# A greasy sheet with a charged rim: fitting a minibinder to a phosphohydrolase

The chemical problem here is one of two surfaces in one. The middle of the site is a patch of strands rich in phenylalanine and small hydrophobic residues, which calls for greasy side chains of the right size. Around it lie lysines, arginines, glutamates and exposed backbone, which call for matched charges and hydrogen bonds. A binder has to serve both without spoiling either.

The target is a calcineurin superfamily phosphohydrolase from an uncultured *Prevotella* species, possibly one domain of it. The binder is a 79-residue minibinder whose four strands and one helix cover the site. The structures and the changes in binding described here are all a model's predictions; none has been observed in an experiment.

Target sequence: MPYVVLLGNHDCLGTGEETYKAVFGPANFSFIAGGVKFVCLNTNALEYDYSEPVPDFTFMEKEIKARKDEFNHTVVCMHARPYTDVFNDNVAKVFQRYVVEYPGILFCSAAHTHHYEDTVVFEDEHNIHYITTDCMKERSYIEYTIYPDEKNPGKKTYIHKLVHY

Starting binder sequence: MSEGSDLIIIIRLSDGRVRLVIELYSDGGRILEFLEAPESSDDEEITVVIFSVSEDELADEEAIREVFELIRRILERLR

In silico complex, binder last:
Amino acid sequence: MPYVVLLGNHDCLGTGEETYKAVFGPANFSFIAGGVKFVCLNTNALEYDYSEPVPDFTFMEKEIKARKDEFNHTVVCMHARPYTDVFNDNVAKVFQRYVVEYPGILFCSAAHTHHYEDTVVFEDEHNIHYITTDCMKERSYIEYTIYPDEKNPGKKTYIHKLVHY
Amino acid sequence: MSEGSDLIIIIRLSDGRVRLVIELYSDGGRILEFLEAPESSDDEEITVVIFSVSEDELADEEAIREVFELIRRILERLR
Repeated sequence: MPYVVLLGNHDCLGTGEETYKAVFGPANFSFIAGGVKFVCLNTNALEYDYSEPVPDFTFMEKEIKARKDEFNHTVVCMHARPYTDVFNDNVAKVFQRYVVEYPGILFCSAAHTHHYEDTVVFEDEHNIHYITTDCMKERSYIEYTIYPDEKNPGKKTYIHKLVHY
Repeated sequence: MSEGSDLIIIIRLSDGRVRLVIELYSDGGRILEFLEAPESSDDEEITVVIFSVSEDELADEEAIREVFELIRRILERLR
């Protein structure tokens, strides 16, 4: 279970009274915000201790059904996307089979390569975009807007942009 | 050298009052920081900001302060 530190709406500038702490949570976890479930996955297969599978398909399978009355769309966040150097490419197609089963899947977010990328990794009918974020040293972040899809009532869609600062 | 990379996720609901910050460590040690989101909303639109922080960007208190300054800047921009 992830631990949450409440950060107040002011005083993040190091005055000594910030209310946050470093906590160690599970490698895989999920949370729901605004009817969207964020499924956060460890996909770094080069550094796991072999006592736990990476990716953890048991966790992924459970999350397909968990809390299903509390959200209508899913975003999958991971460290490395399939077919990058720390992902276990032998199971990439199995990984994608779980991803496409998430209710209302919108996109996948990844990191690791430290270069912005928007690609459809798998040539299947699902058109799942894997969007890779820059790291903070690139002085950029990705902003997504998830909003109702006028062409498909009852469903949401998204746009994104890379923001430089 | 092995490269750790963490994601920070900030979510703003349509009413502008909700903040959620997630840090993910990928190298076996994990730090998770959340700003708790209020339960309230049947919001139809959300804004999600995602950026990555490398391991060396979280190495000391000064680096952590820079991460939180960026978070504050993003929250002000999303207002």

In the starting design, the binder's I9 and I11 pack on the target's F31, strand 4 pairs with the target strand around Y144, and the helix lies near M136 and Y141. This design is the first reference. Each variant is compared with the reference of the moment, and replaces it only if it is predicted to do better.

## The loops at the rim

The first variant combines G to R at position 4 with S to T at position 40, both in binder loops. It is predicted to bind more tightly and becomes the reference. G4 has no steady contact with the target, whereas R4 forms a salt bridge with the target's E47. T40 only grazes I32 and G34, where S40 has no steady contact. The new pairing of opposite charges may help, though the two changes are not tested apart.

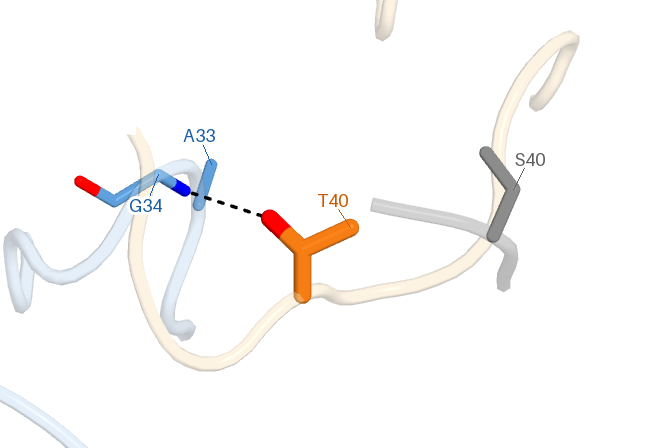
The S to T change at position 40 beside the target's A33 and G34, with the old side chain gray, the new one orange and the target blue. Only one of the repeated predictions is pictured each time, with dashes for its possible hydrogen bonds; a bond that most other predictions lack is treated as absent in the text.

## Strands 1 and 2 over the phenylalanines

Next come I to A at position 9 and L to D at position 24. The modelled interface deteriorates sharply, so the reference stands. I9 packs on the target's F31, and A9 reaches nothing steadily. L24 touches V4 only lightly, and D24 loses even that. Losing hydrophobic bulk beside F31 is a likely cost, but the whole pose shifts, and the share of each change is unknown.

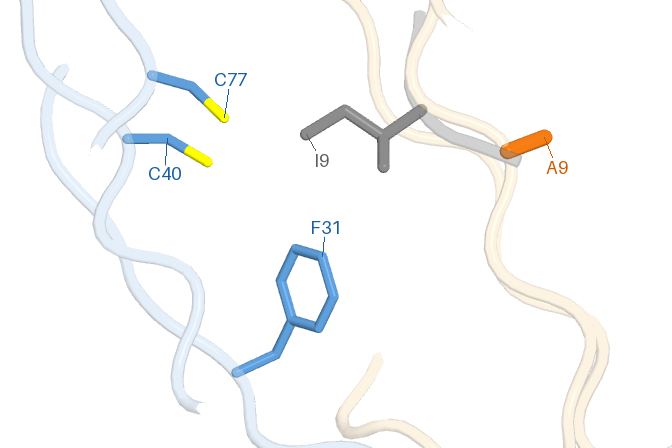
The I to A change at position 9, with the target's F31, C40 and C77.

## Strand 4 and its pairing

Another variant takes neighbors on strand 4: V to I at position 48 and V to A at position 49. The modelled interaction gets weaker, and neither change is kept. I48 holds on to the target's F38 and Y144, keeps its backbone pairing with Y144 and adds I146. A49 still packs on Y141 but no longer on E143. The smaller alanine probably covers less of the target, although the pose also shifts and the binder's F68 loses Y3.

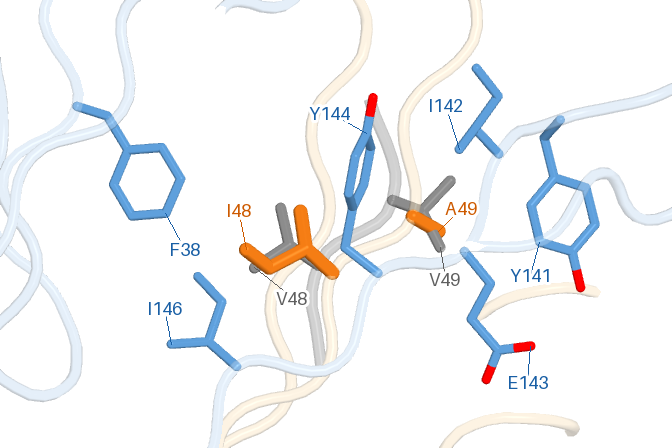
The V to I change at position 48 and the V to A change at position 49, with the target's F38, Y141, I142, E143, Y144 and I146.

## The core-facing side of strand 1

With I to V at position 11 and L to V at position 20, the modelled interface improves, and both changes carry forward. V11 gives up the target's F31 but keeps A33 and F38, while the binder's I9 picks up F38. Position 20 has no steady target contact before or after. The slimmer valine may simply fit better at position 11; the contact list alone doesn't settle it.

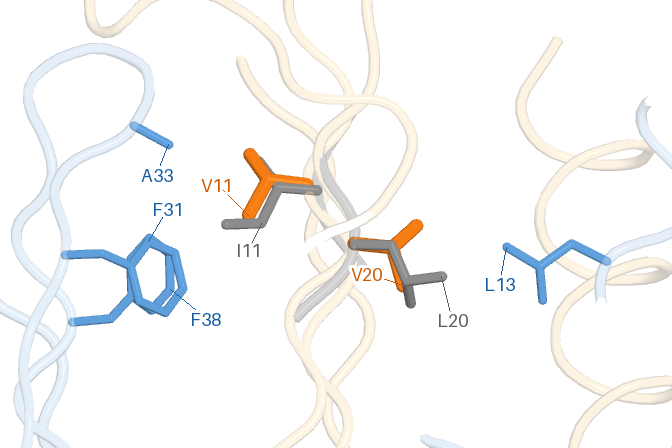
The I to V change at position 11 and the L to V change at position 20, with the target's L13, F31, A33 and F38.

The following variant brings polar groups inward, with L to Q at position 7 and I to T at position 50. It is predicted to bind more weakly than the reference, which remains in place. L7 packs on the target's C40; Q7 instead hydrogen-bonds to S109 and to the backbone of M78 and S109. T50 pairs through its backbone with I142 but loses the packing of I50 on Y144. The new hydrogen bonds seem not to repay the lost hydrophobic contact. Elsewhere, the binder's E39 loses its salt bridge with R67.

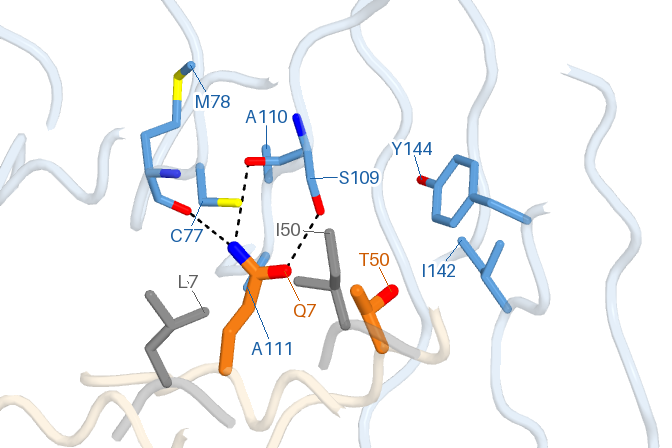
The L to Q change at position 7 and the I to T change at position 50, with the target's C77, M78, S109, A110, A111, I142 and Y144.

Position 11 is then revisited: V to I there, together with A to K at position 37. Binding is predicted to be badly impaired, and V11 and A37 stay. I11 regains the target's F31 while keeping A33 and F38, and K37, like A37, finds no steady partner. The binder's I9 loses F38, and E3 loses its backbone hydrogen bond to N44. These contacts don't explain so large a drop, nor do they say which change causes it.

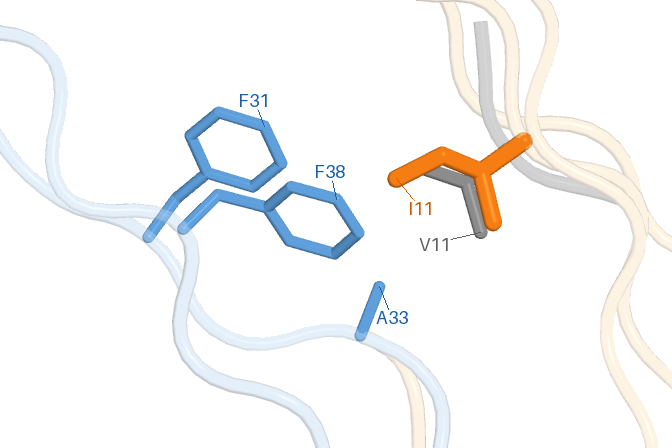
The V to I change at position 11, with the target's F31, A33 and F38.

## Strand 2 and the helix

One variant pairs E to A at position 23 with F to L at position 68, on the helix. The modelled interaction weakens, and the reference is unchanged. A23 still packs on the target's F29 and adds C40. F68 sits among Y3, L6, C12 and L13, whereas L68 leaves them all for E18 and Y20. The loss of a large aromatic side chain from a greasy pocket is a plausible cause, though E23A is not excluded.

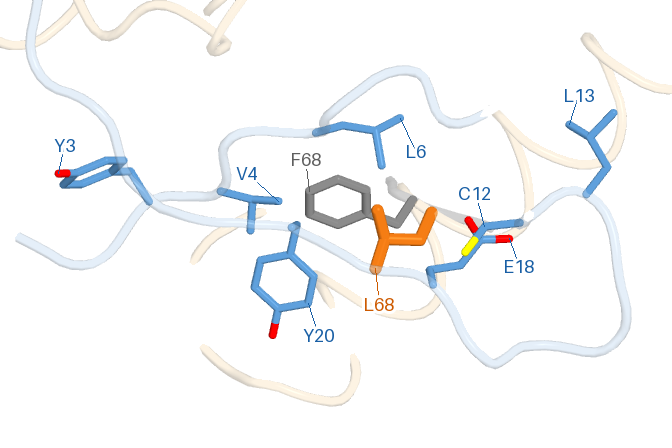
The F to L change at position 68, with the target's Y3, V4, L6, C12, L13, E18 and Y20.

V to A at position 21 and E to G at position 36 come together next. This variant is predicted to bind more tightly and becomes the new reference. A21 keeps the target's F31 but gives up F29, which the binder's L7 now reaches. G36 forfeits a salt bridge with K21 and lies lightly against T15, E17 and E18. Removing a negative charge near those two glutamates may outweigh the lost bridge. The binder's R30 also gains backbone pairing with G25, while R4 loses its bridge to E47.

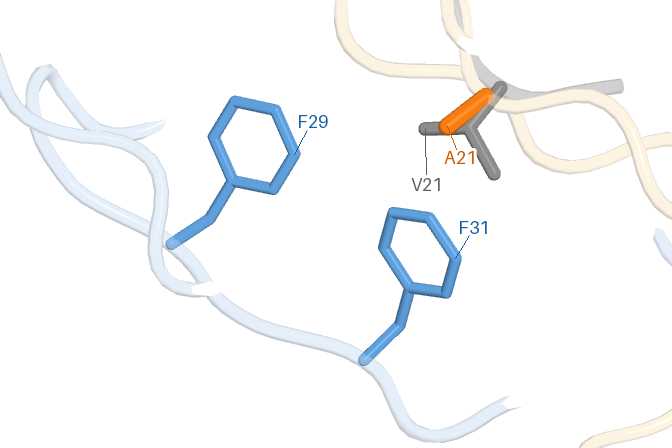
The V to A change at position 21, with the target's F29 and F31.

## Strand 3 and the support beneath it

R to A at position 19 and L to I at position 32 make up the next variant. The modelled interface deteriorates markedly, and both changes are dropped. R19 packs on the target's F31; A19 has no steady contact. L32 packs on P26 and F29, but I32 merely brushes A22. The pose shifts, and the binder's L7 loses F29 and C40. Reduced packing on the phenylalanines is the likely theme, with the blame unassigned.

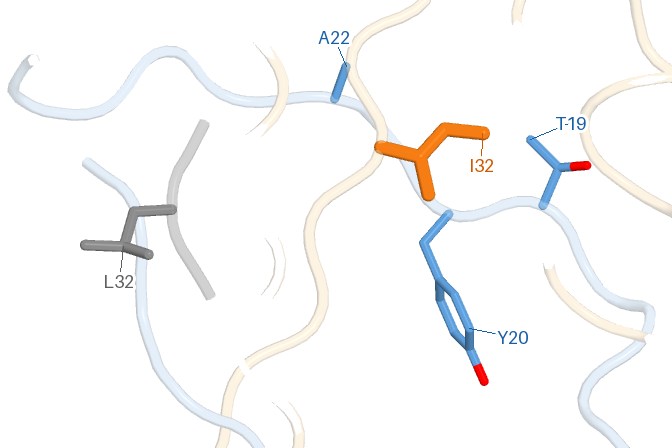
The L to I change at position 32, with the target's T19, Y20 and A22.

Position 7 returns as L to A, alongside E to D at position 61. The variant is predicted to bind far more weakly, so L7 and E61 remain. L7 packs on the target's F29 and C40, and A7 touches nothing steadily, probably because it is too small. Position 61 has no steady contact either way, and its charge is unchanged. The pose shifts, and R30 loses its pairing with G25.

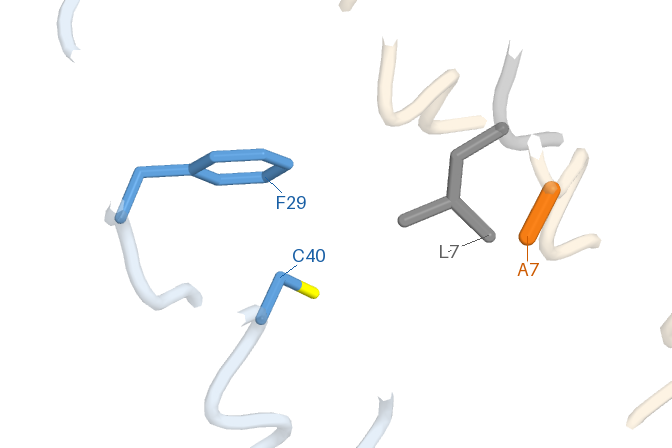
The L to A change at position 7, with the target's F29 and C40.

The strand 3 variant with L to W at position 32 and E to N at position 33 is predicted to impair binding, and the reference holds. W32 looks generous on paper: it packs on the target's G25, P26, A27 and F29 and hydrogen-bonds to the backbone of P26. N33, however, loses the hydrogen bond and packing that E33 makes with H10. That loss may outweigh the tryptophan's gains, but the two effects are not separated.

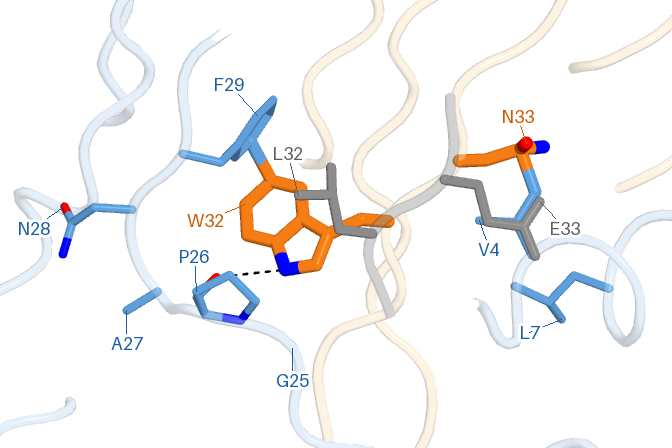
The L to W change at position 32 and the E to N change at position 33, with the target's V4, L7, G25, P26, A27, N28 and F29.

## The far edge: strand 4, the helix end and the loops

I to M at position 46 joins R to A at position 77. The modelled interaction becomes much weaker, and neither change survives. M46 keeps the target's V36 and I146 and adds A33 and F38. A77, by contrast, loses the salt bridge of R77 with E143 and its packing on V163. The missing positive charge is the more visible loss, despite the nearby K161, but I46M may contribute too.

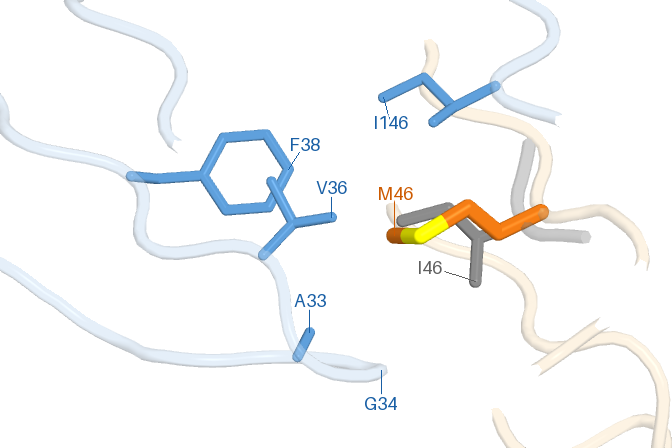
The I to M change at position 46, with the target's A33, G34, V36, F38 and I146.

Now S to F at position 26 meets T to I at position 40. Predicted binding falls steeply, and the reference keeps S26 and T40. F26 gains packing on the target's V4. In the current reference, T40 pairs through its backbone with I32, G34 and G35, and its side chain hydrogen-bonds to the backbone of G34; I40 only skims I32 and G35. Isoleucine has no hydroxyl to replace that side-chain bond, a likely part of the cost.

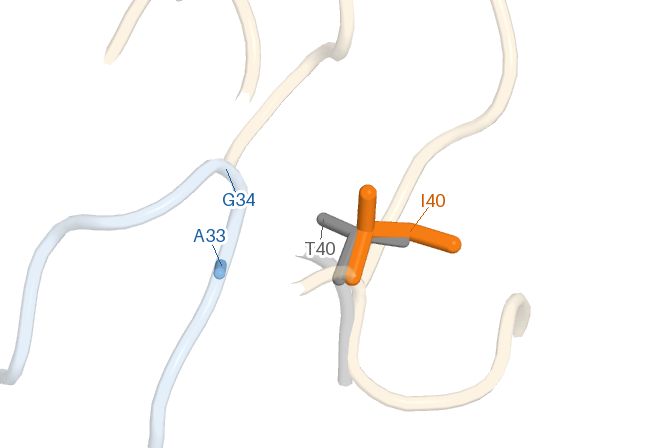
The T to I change at position 40, with the target's A33 and G34.

With L to K at position 35 and E to V at position 61, the modelled interface deteriorates, and the reference is again retained. L35 packs on the target's H10, while K35 barely reaches L7. V61, like E61, has no steady contact. A charged side chain is probably a poor stand-in for leucine here. The binder's R30 and Y25 also lose their polar contacts with E47.

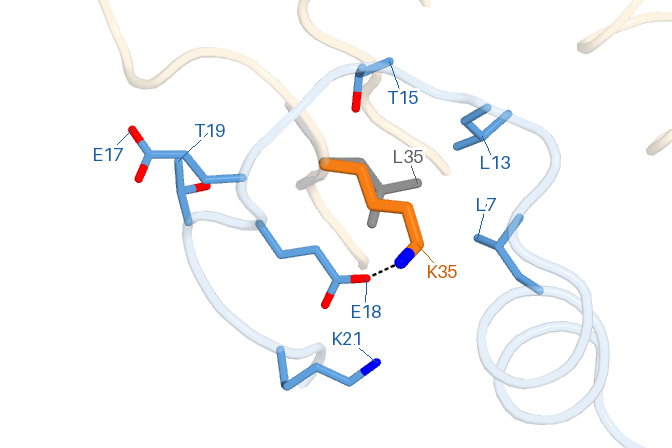
The L to K change at position 35, with the target's L7, L13, T15, E17, E18, T19 and K21.

The last variant has A to N at position 21 and E to D at position 57. It is predicted to bind more weakly and is set aside. N21 still packs on the target's F31, but its polar group is likely less welcome there. D57 packs on M136 instead of hydrogen-bonding to its backbone. The pose shifts, and L7 again loses F29 and C40, so the cause remains shared.

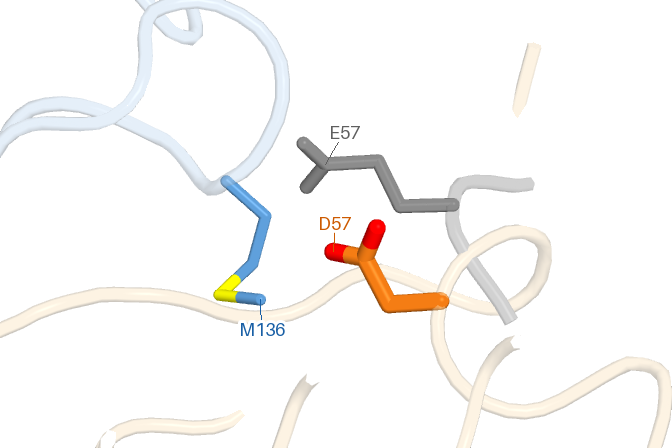
The E to D change at position 57, with the target's M136.

## The complete interface

The best design overall is therefore the one reached with V21A and E36G, which also carries G4R, S40T, I11V and L20V. It is predicted to bind far more tightly than the starting design.

Final binder sequence: MSERSDLIIIVRLSDGRVRVAIELYSDGGRILEFLGAPETSDDEEITVVIFSVSEDELADEEAIREVFELIRRILERLR

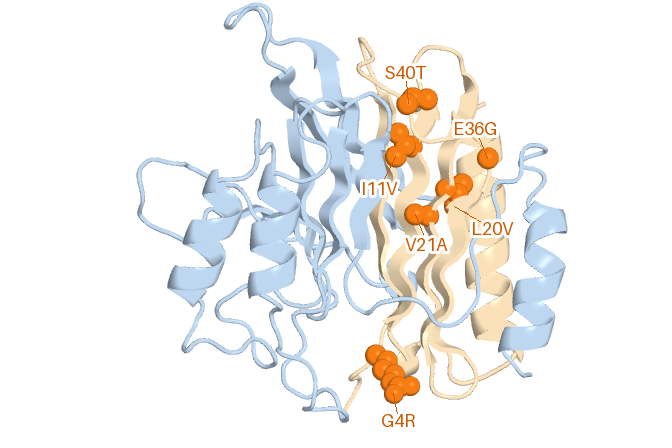
The whole final complex, with the target pale blue, the binder pale orange and the side chains that differ from the start shown as orange spheres.

## What this target wants from a binder

The predictions favor a hydrophobic center of carefully chosen size. Leucine at position 7 serves the target's F29 and C40, and both glutamine and alanine there accompany weaker predicted binding. Isoleucine at 9 covers F31 and F38. Valine at 11 looks better than isoleucine in both directions tried, and alanine at 21 better than valine or asparagine, though always with a second change present. Leucine at 32 and 35, isoleucine at 46 and 50, valine at 49 and phenylalanine at 68 also belong to the favored set, with the same doubt.

Around that center, the predictions favor specific polar partners: threonine at 40 for the backbone of G34, glutamate at 33 for H10, and arginine at 77 for E143. Glycine at 36, near E17 and E18, appears preferable to glutamate, but that too is untested alone.

What to avoid is trimming or polarizing the side chains that cover the phenylalanines, and trading away a matched charge for extra packing. Gaining contacts is no guarantee: I11, W32 and M46 all add some, yet each belongs to a variant predicted to bind more weakly.